User: The target is a CdiI immunity protein domain-containing protein from Streptomycetaceae.

Target sequence: MRGCDVPYHLRFFFEYGVDHTPLWPGPPAAPDVDSPYGSPCELERLPISPAIRAELERLCAWYQSSLDWDYPPDPSPWPAEQWELFGQQADAVLETLRHELGDGWVVMDLRKPS

Starting antibody Fv, with heavy (HC) and light (LC) chains each numbered sequentially: VH: QVQLQESGPGLVKPSETLSLTCTVSGFSVKFTSGHWVRQAPGKGLEWLGVIQFKGLTFYNTPFTSRLTISVDTSKNQFSLKLSSVTAADTAVYYCARGLQDTLDHWGQGTLVTVSS VL: EIVLTQSPDFQSVTPKEKVTITCRASQSVSSPLHWYQQKPDQSPKLLIKHASYLESGIPSRFSGSGSGTDFTLTINSLEAEDAATYYCQQSHYRNWTFGQGTKLEIK

All structures and outcomes here come from computational prediction, not from measurement.

What does HC Gln100Gly do?

Reply: HC Gln100, in CDR-H3, rests against target Phe13 and hydrogen-bonds to the backbone of target Leu110, while its own backbone bonds to target Glu15. With glycine, the candidate is predicted to bind more weakly than the start, which remains the running best. No reliable pose emerges, but losing the side chain and loosening the loop could both contribute.

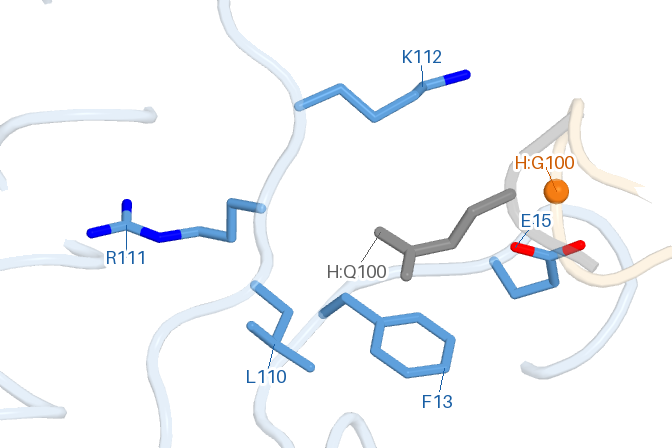
HC Gln100Gly is overlaid on the earlier pose, with the old residue gray, the new one orange, and target residues including Phe13, Glu15 and Leu110 blue. The close-ups each come from a single predicted structure, whose polar contacts are dashed; the text counts only contacts that most of the models share.

User: What about LC Asn95Leu?

Reply: LC Asn95, in CDR-L3, has no consistent contact with the target. The modelled interface improves greatly, and this candidate becomes the running best. Leucine lies against target Pro73, while HC Phe58 gains contact with target Pro72, and LC Arg94 with target Leu67 and Pro72. A nonpolar side chain probably suits the proline ring and helps its neighbours settle.

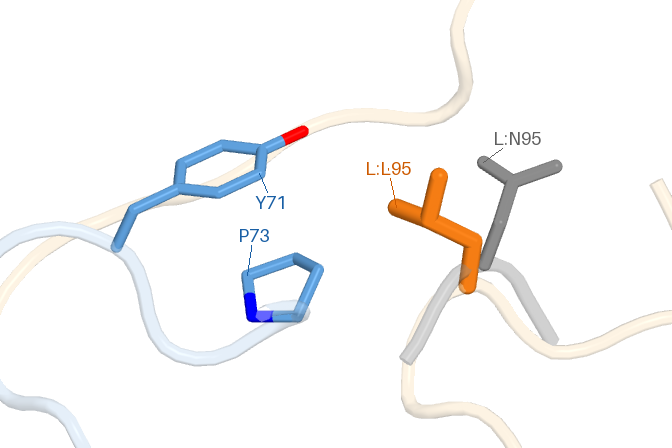
LC Asn95Leu is shown near target Tyr71 and Pro73, with the old binder laid onto the new pose.

User: And HC Leu99Phe with HC Asp101Glu?

Reply: In CDR-H3, HC Leu99 touches target Phe13, Glu15 and Trp24, and HC Asp101 forms a salt bridge with target Lys112. Predicted binding is far weaker than for the running best, so both are dropped. The candidate cannot be placed with confidence. Both side chains grow and may crowd the site, though their effects cannot be separated.

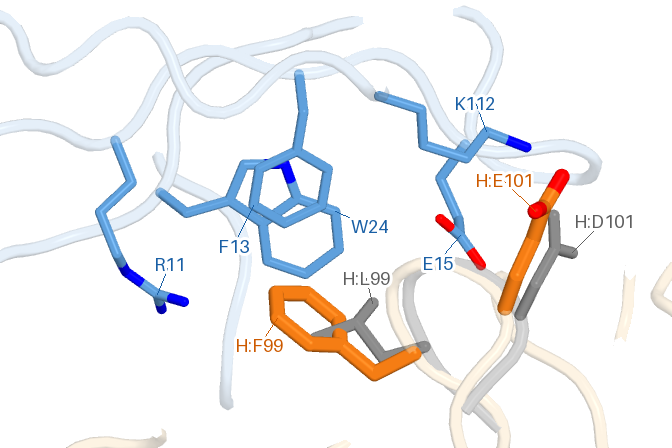
HC Leu99Phe and Asp101Glu are overlaid on the earlier pose near target Phe13, Glu15, Trp24 and Lys112.

User: How do LC Arg94Tyr and LC Leu95Asp fare together?

Reply: LC Arg94 contacts target Tyr16, Leu67, Pro72 and Pro73 and hydrogen-bonds to the Pro72 backbone, while LC Leu95 touches Pro73. The modelled interface deteriorates sharply, and the running best stands. Tyrosine keeps only target Pro73, and aspartate finds no steady partner. The lost arginine contacts, a charge beside a nonpolar patch, or both could be responsible.

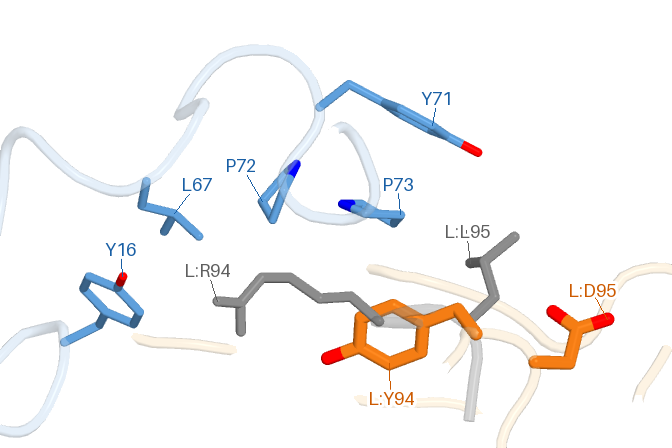
LC Arg94Tyr and Leu95Asp appear with target Tyr16, Leu67, Pro72 and Pro73.

User: What happens with HC Leu56Lys?

Reply: HC Leu56, in CDR-H2, sits against target Trp69. This candidate is predicted to bind more weakly, so leucine stays. Lysine only grazes the tryptophan, and its charge may be poorly accommodated on this largely nonpolar surface.

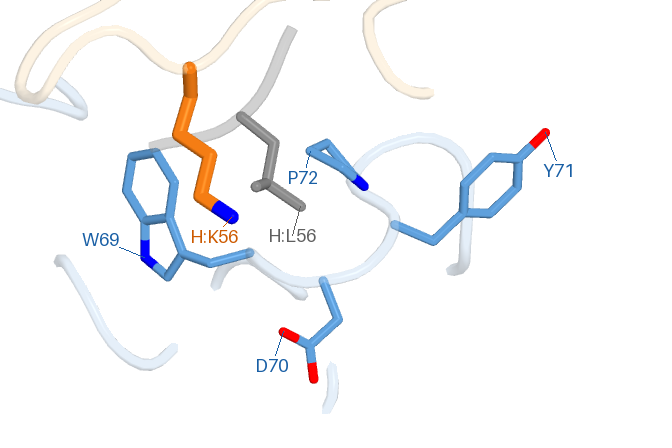
HC Leu56Lys is shown beside target Trp69, Asp70, Tyr71 and Pro72.

User: And HC Gln52Leu?

Reply: HC Gln52, also in CDR-H2, just brushes target Leu67 and Pro72. The modelled interface improves, and the substitution joins the running best. Leucine makes firmer contact with target Pro72, suggesting that hydrocarbon suits this spot better than a polar amide does.

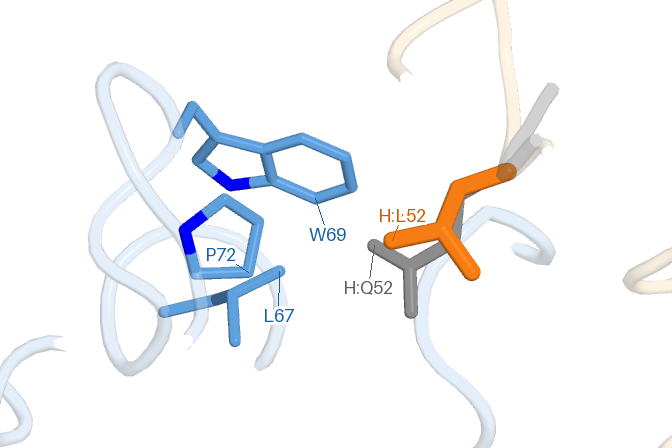
HC Gln52Leu appears with target Leu67, Trp69 and Pro72.

User: What about HC Thr32Tyr with HC Phe53Ala?

Reply: HC Thr32, in CDR-H1, has no stable target contact, and HC Phe53, in CDR-H2, touches target Gly17. The candidate is predicted to bind more tightly, so both substitutions are carried forward.

The tyrosine meets target Trp24 and hydrogen-bonds to the backbone of target Gly38, while alanine still touches Gly17. HC Lys54 gains contact with target Gly17 and a salt bridge to target Asp19, although HC Leu52 loses target Pro72. Tyrosine may add an anchor while alanine makes room for the lysine, but neither can be credited alone.

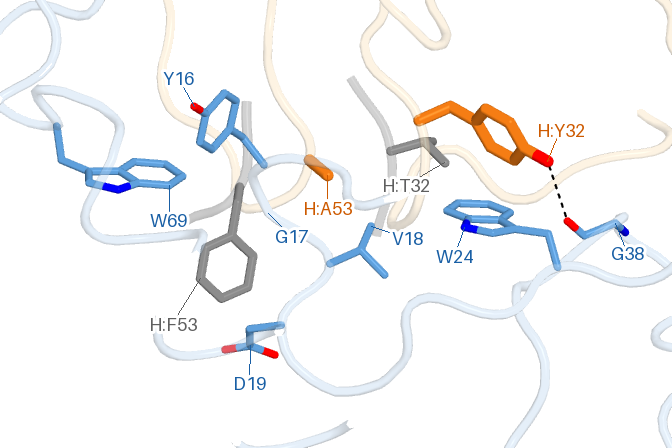
HC Thr32Tyr and Phe53Ala are shown with target Gly17, Asp19, Trp24 and Gly38.

User: What do HC Leu99Val and LC Arg94Ile do?

Reply: HC Leu99 now touches target Phe13 and Glu15. LC Arg94 lies along target Leu67, Pro72 and Pro73, bonding to the Pro72 backbone. The modelled interface deteriorates greatly, and neither substitution is kept. Valine retains both of leucine's partners, whereas isoleucine keeps the prolines but loses target Leu67 and the hydrogen bond. LC Tyr93 also leaves target Pro73. This points toward the loss of arginine, without clearing the valine.

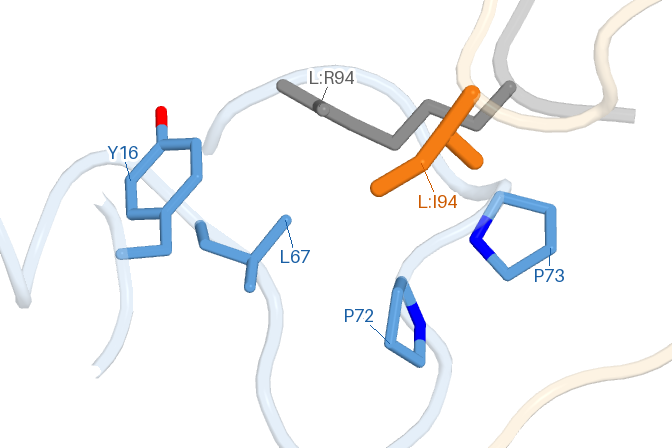
LC Arg94Ile appears with target Tyr16, Leu67, Pro72 and Pro73.

User: And HC Gly26Leu with HC Leu56Gly?

Reply: HC Gly26, in CDR-H1, skims target Pro36, Tyr37 and Gly38, while HC Leu56 rests on target Trp69 and Pro72. Predicted binding is about the same, and the running best is unchanged. HC Leu26 only brushes target Tyr37 and Gly38. HC Gly56 makes no steady contact, but HC Leu52 picks up target Trp69, perhaps compensating. The earlier cost of lysine at HC position 56 may therefore reflect its charge more than the missing leucine.

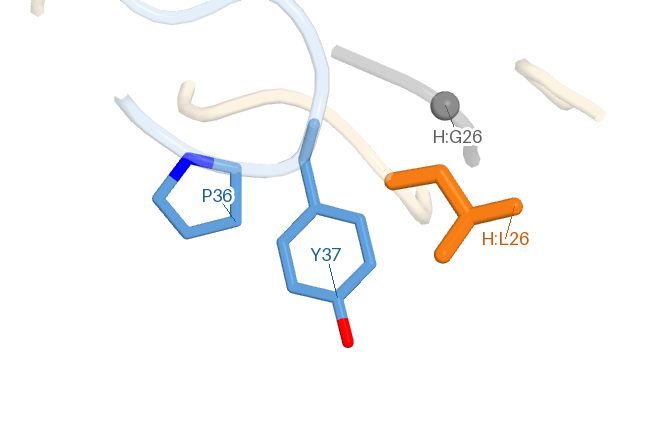
HC Gly26Leu is shown near target Pro36 and Tyr37.

User: How about HC Ser28Ile with HC Gln100Phe?

Reply: HC Ser28, in CDR-H1, shares a backbone-to-backbone hydrogen bond with target Tyr37, and HC Gln100 engages target Phe13, Glu15 and Leu110. The candidate is predicted to bind far more weakly and is set aside. Its pose is too uncertain to assign contacts. Phenylalanine is bulky and cannot make glutamine's side-chain hydrogen bond, which is a plausible cause, though isoleucine may contribute.

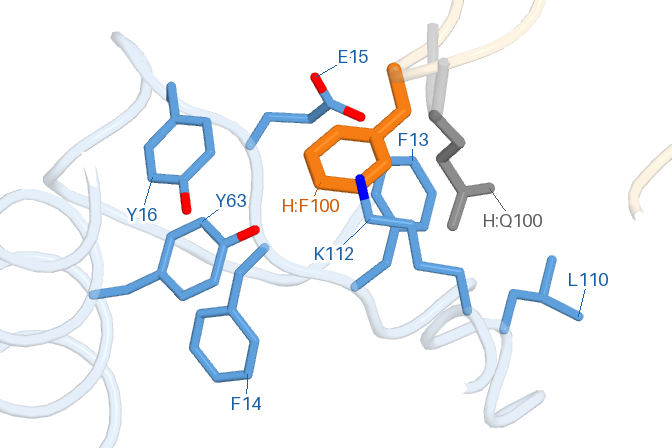
HC Gln100Phe is overlaid on the earlier pose near target Phe13, Glu15, Tyr16 and Leu110.

User: What comes of LC Tyr93Phe with LC Leu95Asp?

Reply: Both original CDR-L3 residues touch target Pro73. The modelled interface deteriorates severely, so both stay. Neither replacement holds a target contact, and LC Arg94 loses target Leu67, although HC Gln100 gains target Lys112. Both candidates carrying this aspartate fare badly, which suggests that the proline patch disfavors it, but neither tests it alone.

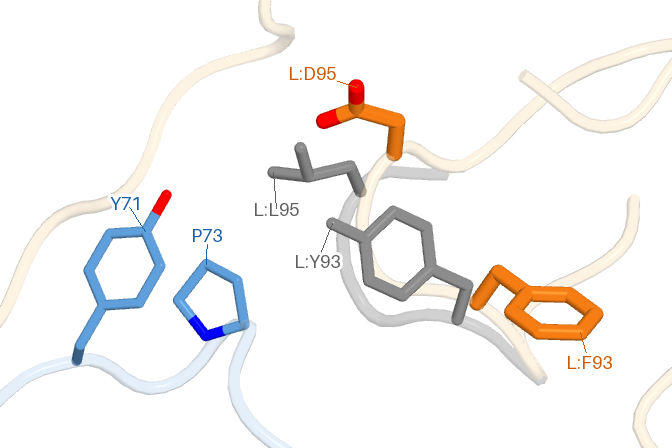
LC Tyr93Phe and Leu95Asp appear beside target Tyr71 and Pro73.

User: And LC Arg94Trp with LC Leu95Tyr?

Reply: LC Arg94 spans target Leu67, Pro72 and Pro73 with its bond to the Pro72 backbone, and LC Leu95 meets Pro73. Binding is predicted to be much weaker, leaving the running best in place. Tryptophan touches the same residues without the hydrogen bond. Tyrosine trades target Pro73 for a hydrogen bond to target Tyr71, and LC Tyr93 loses Pro73 too. Together, the large rings seem to fit less well around the prolines.

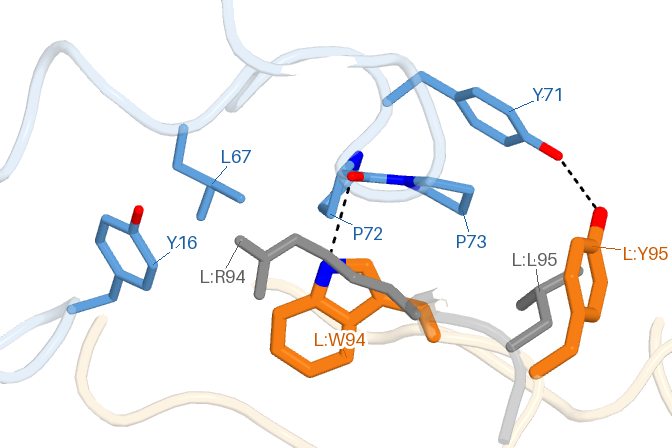
LC Arg94Trp and Leu95Tyr are shown with target Leu67, Tyr71, Pro72 and Pro73.

User: What does HC Phe58His do?

Reply: HC Phe58, in CDR-H2, lies against target Pro72 and Pro73. The modelled interface holds roughly level, and phenylalanine is retained. Histidine touches both prolines, so another flat ring apparently serves. LC Arg94 loses its bond to the target Pro72 backbone here, a hint that this bond alone does not explain the outcomes of replacing the arginine.

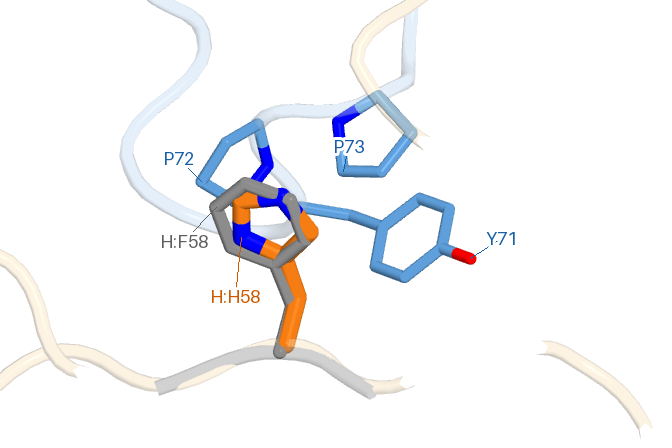
HC Phe58His appears with target Tyr71, Pro72 and Pro73.

User: What about HC Ser28Leu?

Reply: HC Ser28 bonds through its backbone to that of target Tyr37. Predicted binding hardly changes, and serine stays. Leucine makes a similar bond with target Gly38 instead. Side-chain identity probably matters little for such a main-chain contact, which casts more suspicion on HC Gln100Phe in the earlier pair.

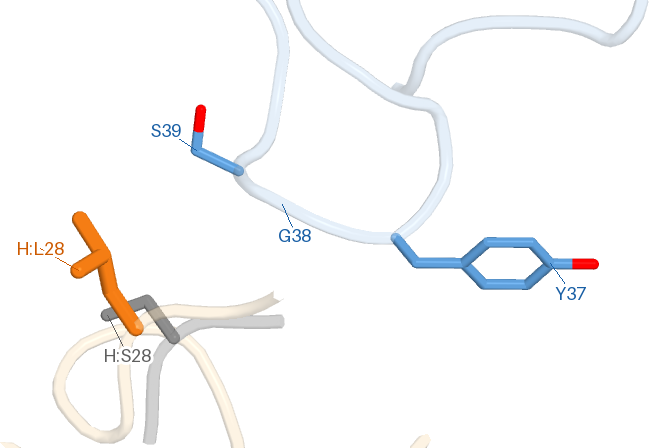
HC Ser28Leu is shown beside target Tyr37, Gly38 and Ser39.

User: And LC Ser31Gly?

Reply: LC Ser31, in CDR-L1, makes only glancing contact with target Pro113. The candidate is predicted to bind about as tightly as the running best and is not adopted. Glycine has no steady target contact, so the original touch probably contributes little.

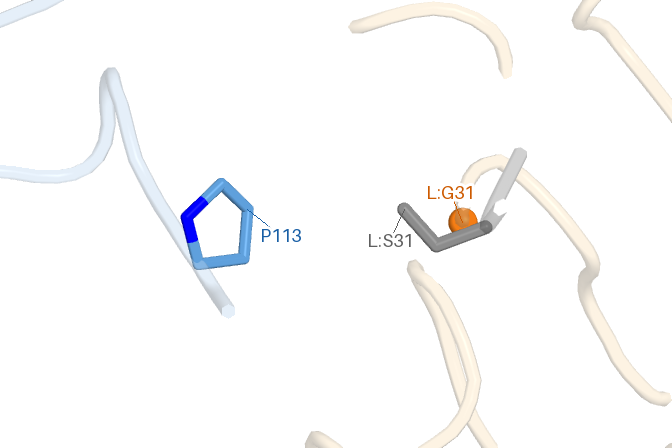
LC Ser31Gly appears near target Pro113.

User: How do HC Phe27Leu and HC Ala53Tyr fare?

Reply: HC Phe27, in CDR-H1, forms a main-chain hydrogen bond with target Tyr37, and HC Ala53 touches target Gly17. The modelled interface deteriorates, and neither substitution is kept. Leucine only skims target Tyr37. The new tyrosine still meets target Gly17, but HC Lys54 loses both that residue and its salt bridge to target Asp19. This fits the idea that a ring at HC position 53 obstructs the lysine, although the leucine may share the cost.

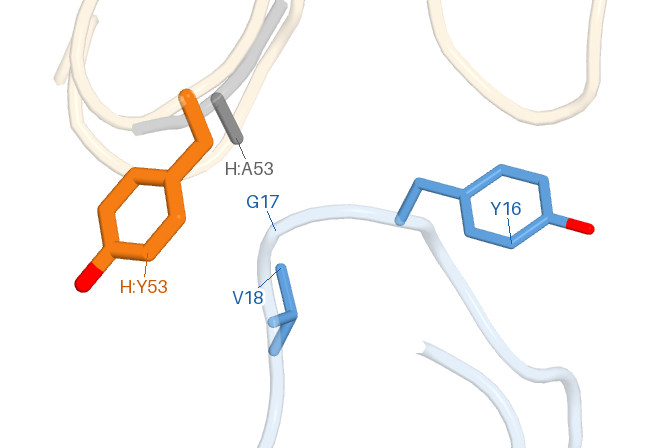
HC Ala53Tyr is shown with target Tyr16, Gly17 and Val18.

User: What happens with HC Phe31Tyr?

Reply: HC Phe31, in CDR-H1, nestles against target His20, Ser39 and Pro40. Predicted binding is essentially unchanged, so the running best keeps phenylalanine. Tyrosine retains target Ser39 and Pro40 but not His20. The shared ring probably does the work, with no evident benefit from the hydroxyl.

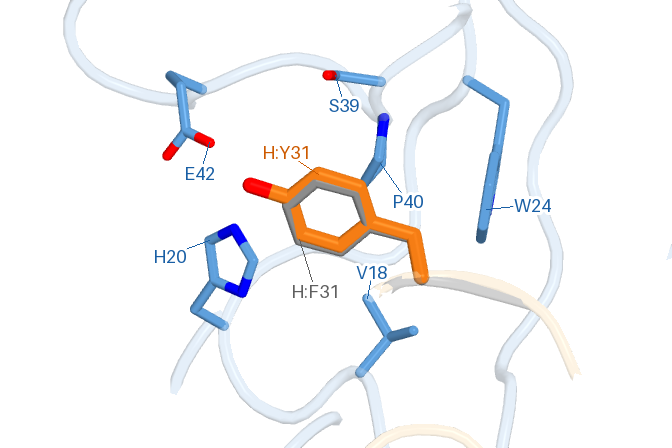
HC Phe31Tyr appears with target His20, Ser39, Pro40 and nearby residues.

User: And HC Gln100Ala?

Reply: HC Gln100 touches target Phe13 and hydrogen-bonds to target Glu15 and Leu110. The candidate is predicted to bind more weakly, and glutamine stays. Alanine preserves the Phe13 contact and the backbone bond to Glu15, but loses the bond to Leu110. Elsewhere, LC Arg94 gains a hydrogen bond to target Tyr16, and LC Tyr93 loses target Pro73. Taken with the glycine and phenylalanine candidates, this suggests that glutamine's reach and polar tip matter.

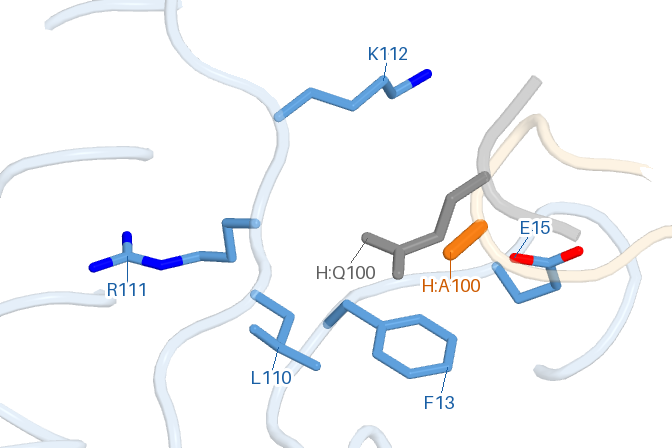
HC Gln100Ala is shown with target Phe13, Glu15, Leu110 and Lys112.

User: Which design is best overall, and what does this target want from a binder?

Reply: The best carries LC Asn95Leu with HC Thr32Tyr, Gln52Leu and Phe53Ala, and is predicted to bind far more tightly than the start, in a confidently modelled pose.

Its sequence is: VH: QVQLQESGPGLVKPSETLSLTCTVSGFSVKFYSGHWVRQAPGKGLEWLGVILAKGLTFYNTPFTSRLTISVDTSKNQFSLKLSSVTAADTAVYYCARGLQDTLDHWGQGTLVTVSS VL: EIVLTQSPDFQSVTPKEKVTITCRASQSVSSPLHWYQQKPDQSPKLLIKHASYLESGIPSRFSGSGSGTDFTLTINSLEAEDAATYYCQQSHYRLWTFGQGTKLEIK

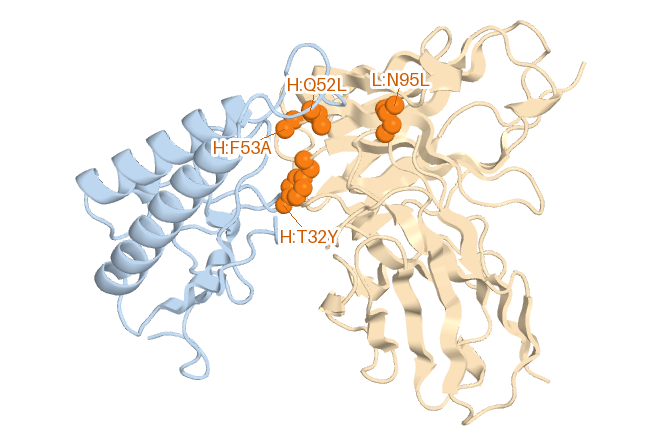
The whole final complex shows the target in pale blue and the binder in pale orange, with side chains that differ from the start as orange spheres.

The predictions favor surrounding target Pro72 and Pro73 with nonpolar surface: leucine at LC position 95, the ring of LC Tyr93, and phenylalanine or histidine at HC position 58. They also favor keeping LC Arg94, whose long side chain reaches target Leu67, though it is only ever replaced in paired substitutions. Nearby, leucine is preferred to glutamine at HC position 52.

In CDR-H3, the favored set is HC Leu99 against target Phe13 and Glu15, HC Gln100 bonding to the target Leu110 backbone, and HC Asp101 pairing with target Lys112, with the most direct evidence for glutamine. HC Tyr32 and a small HC Ala53 are favored as a pair, with tyrosine on target Trp24 and HC Lys54 reaching target Asp19.

The predictions tolerate leucine at HC position 28, tyrosine at HC position 31 and glycine at LC position 31. They disfavor shortening HC Gln100 or placing lysine at HC position 56. On the less certain evidence of paired substitutions, they also disfavor aspartate at LC position 95 and large rings at HC positions 53, 99 and 100 or LC positions 94 and 95.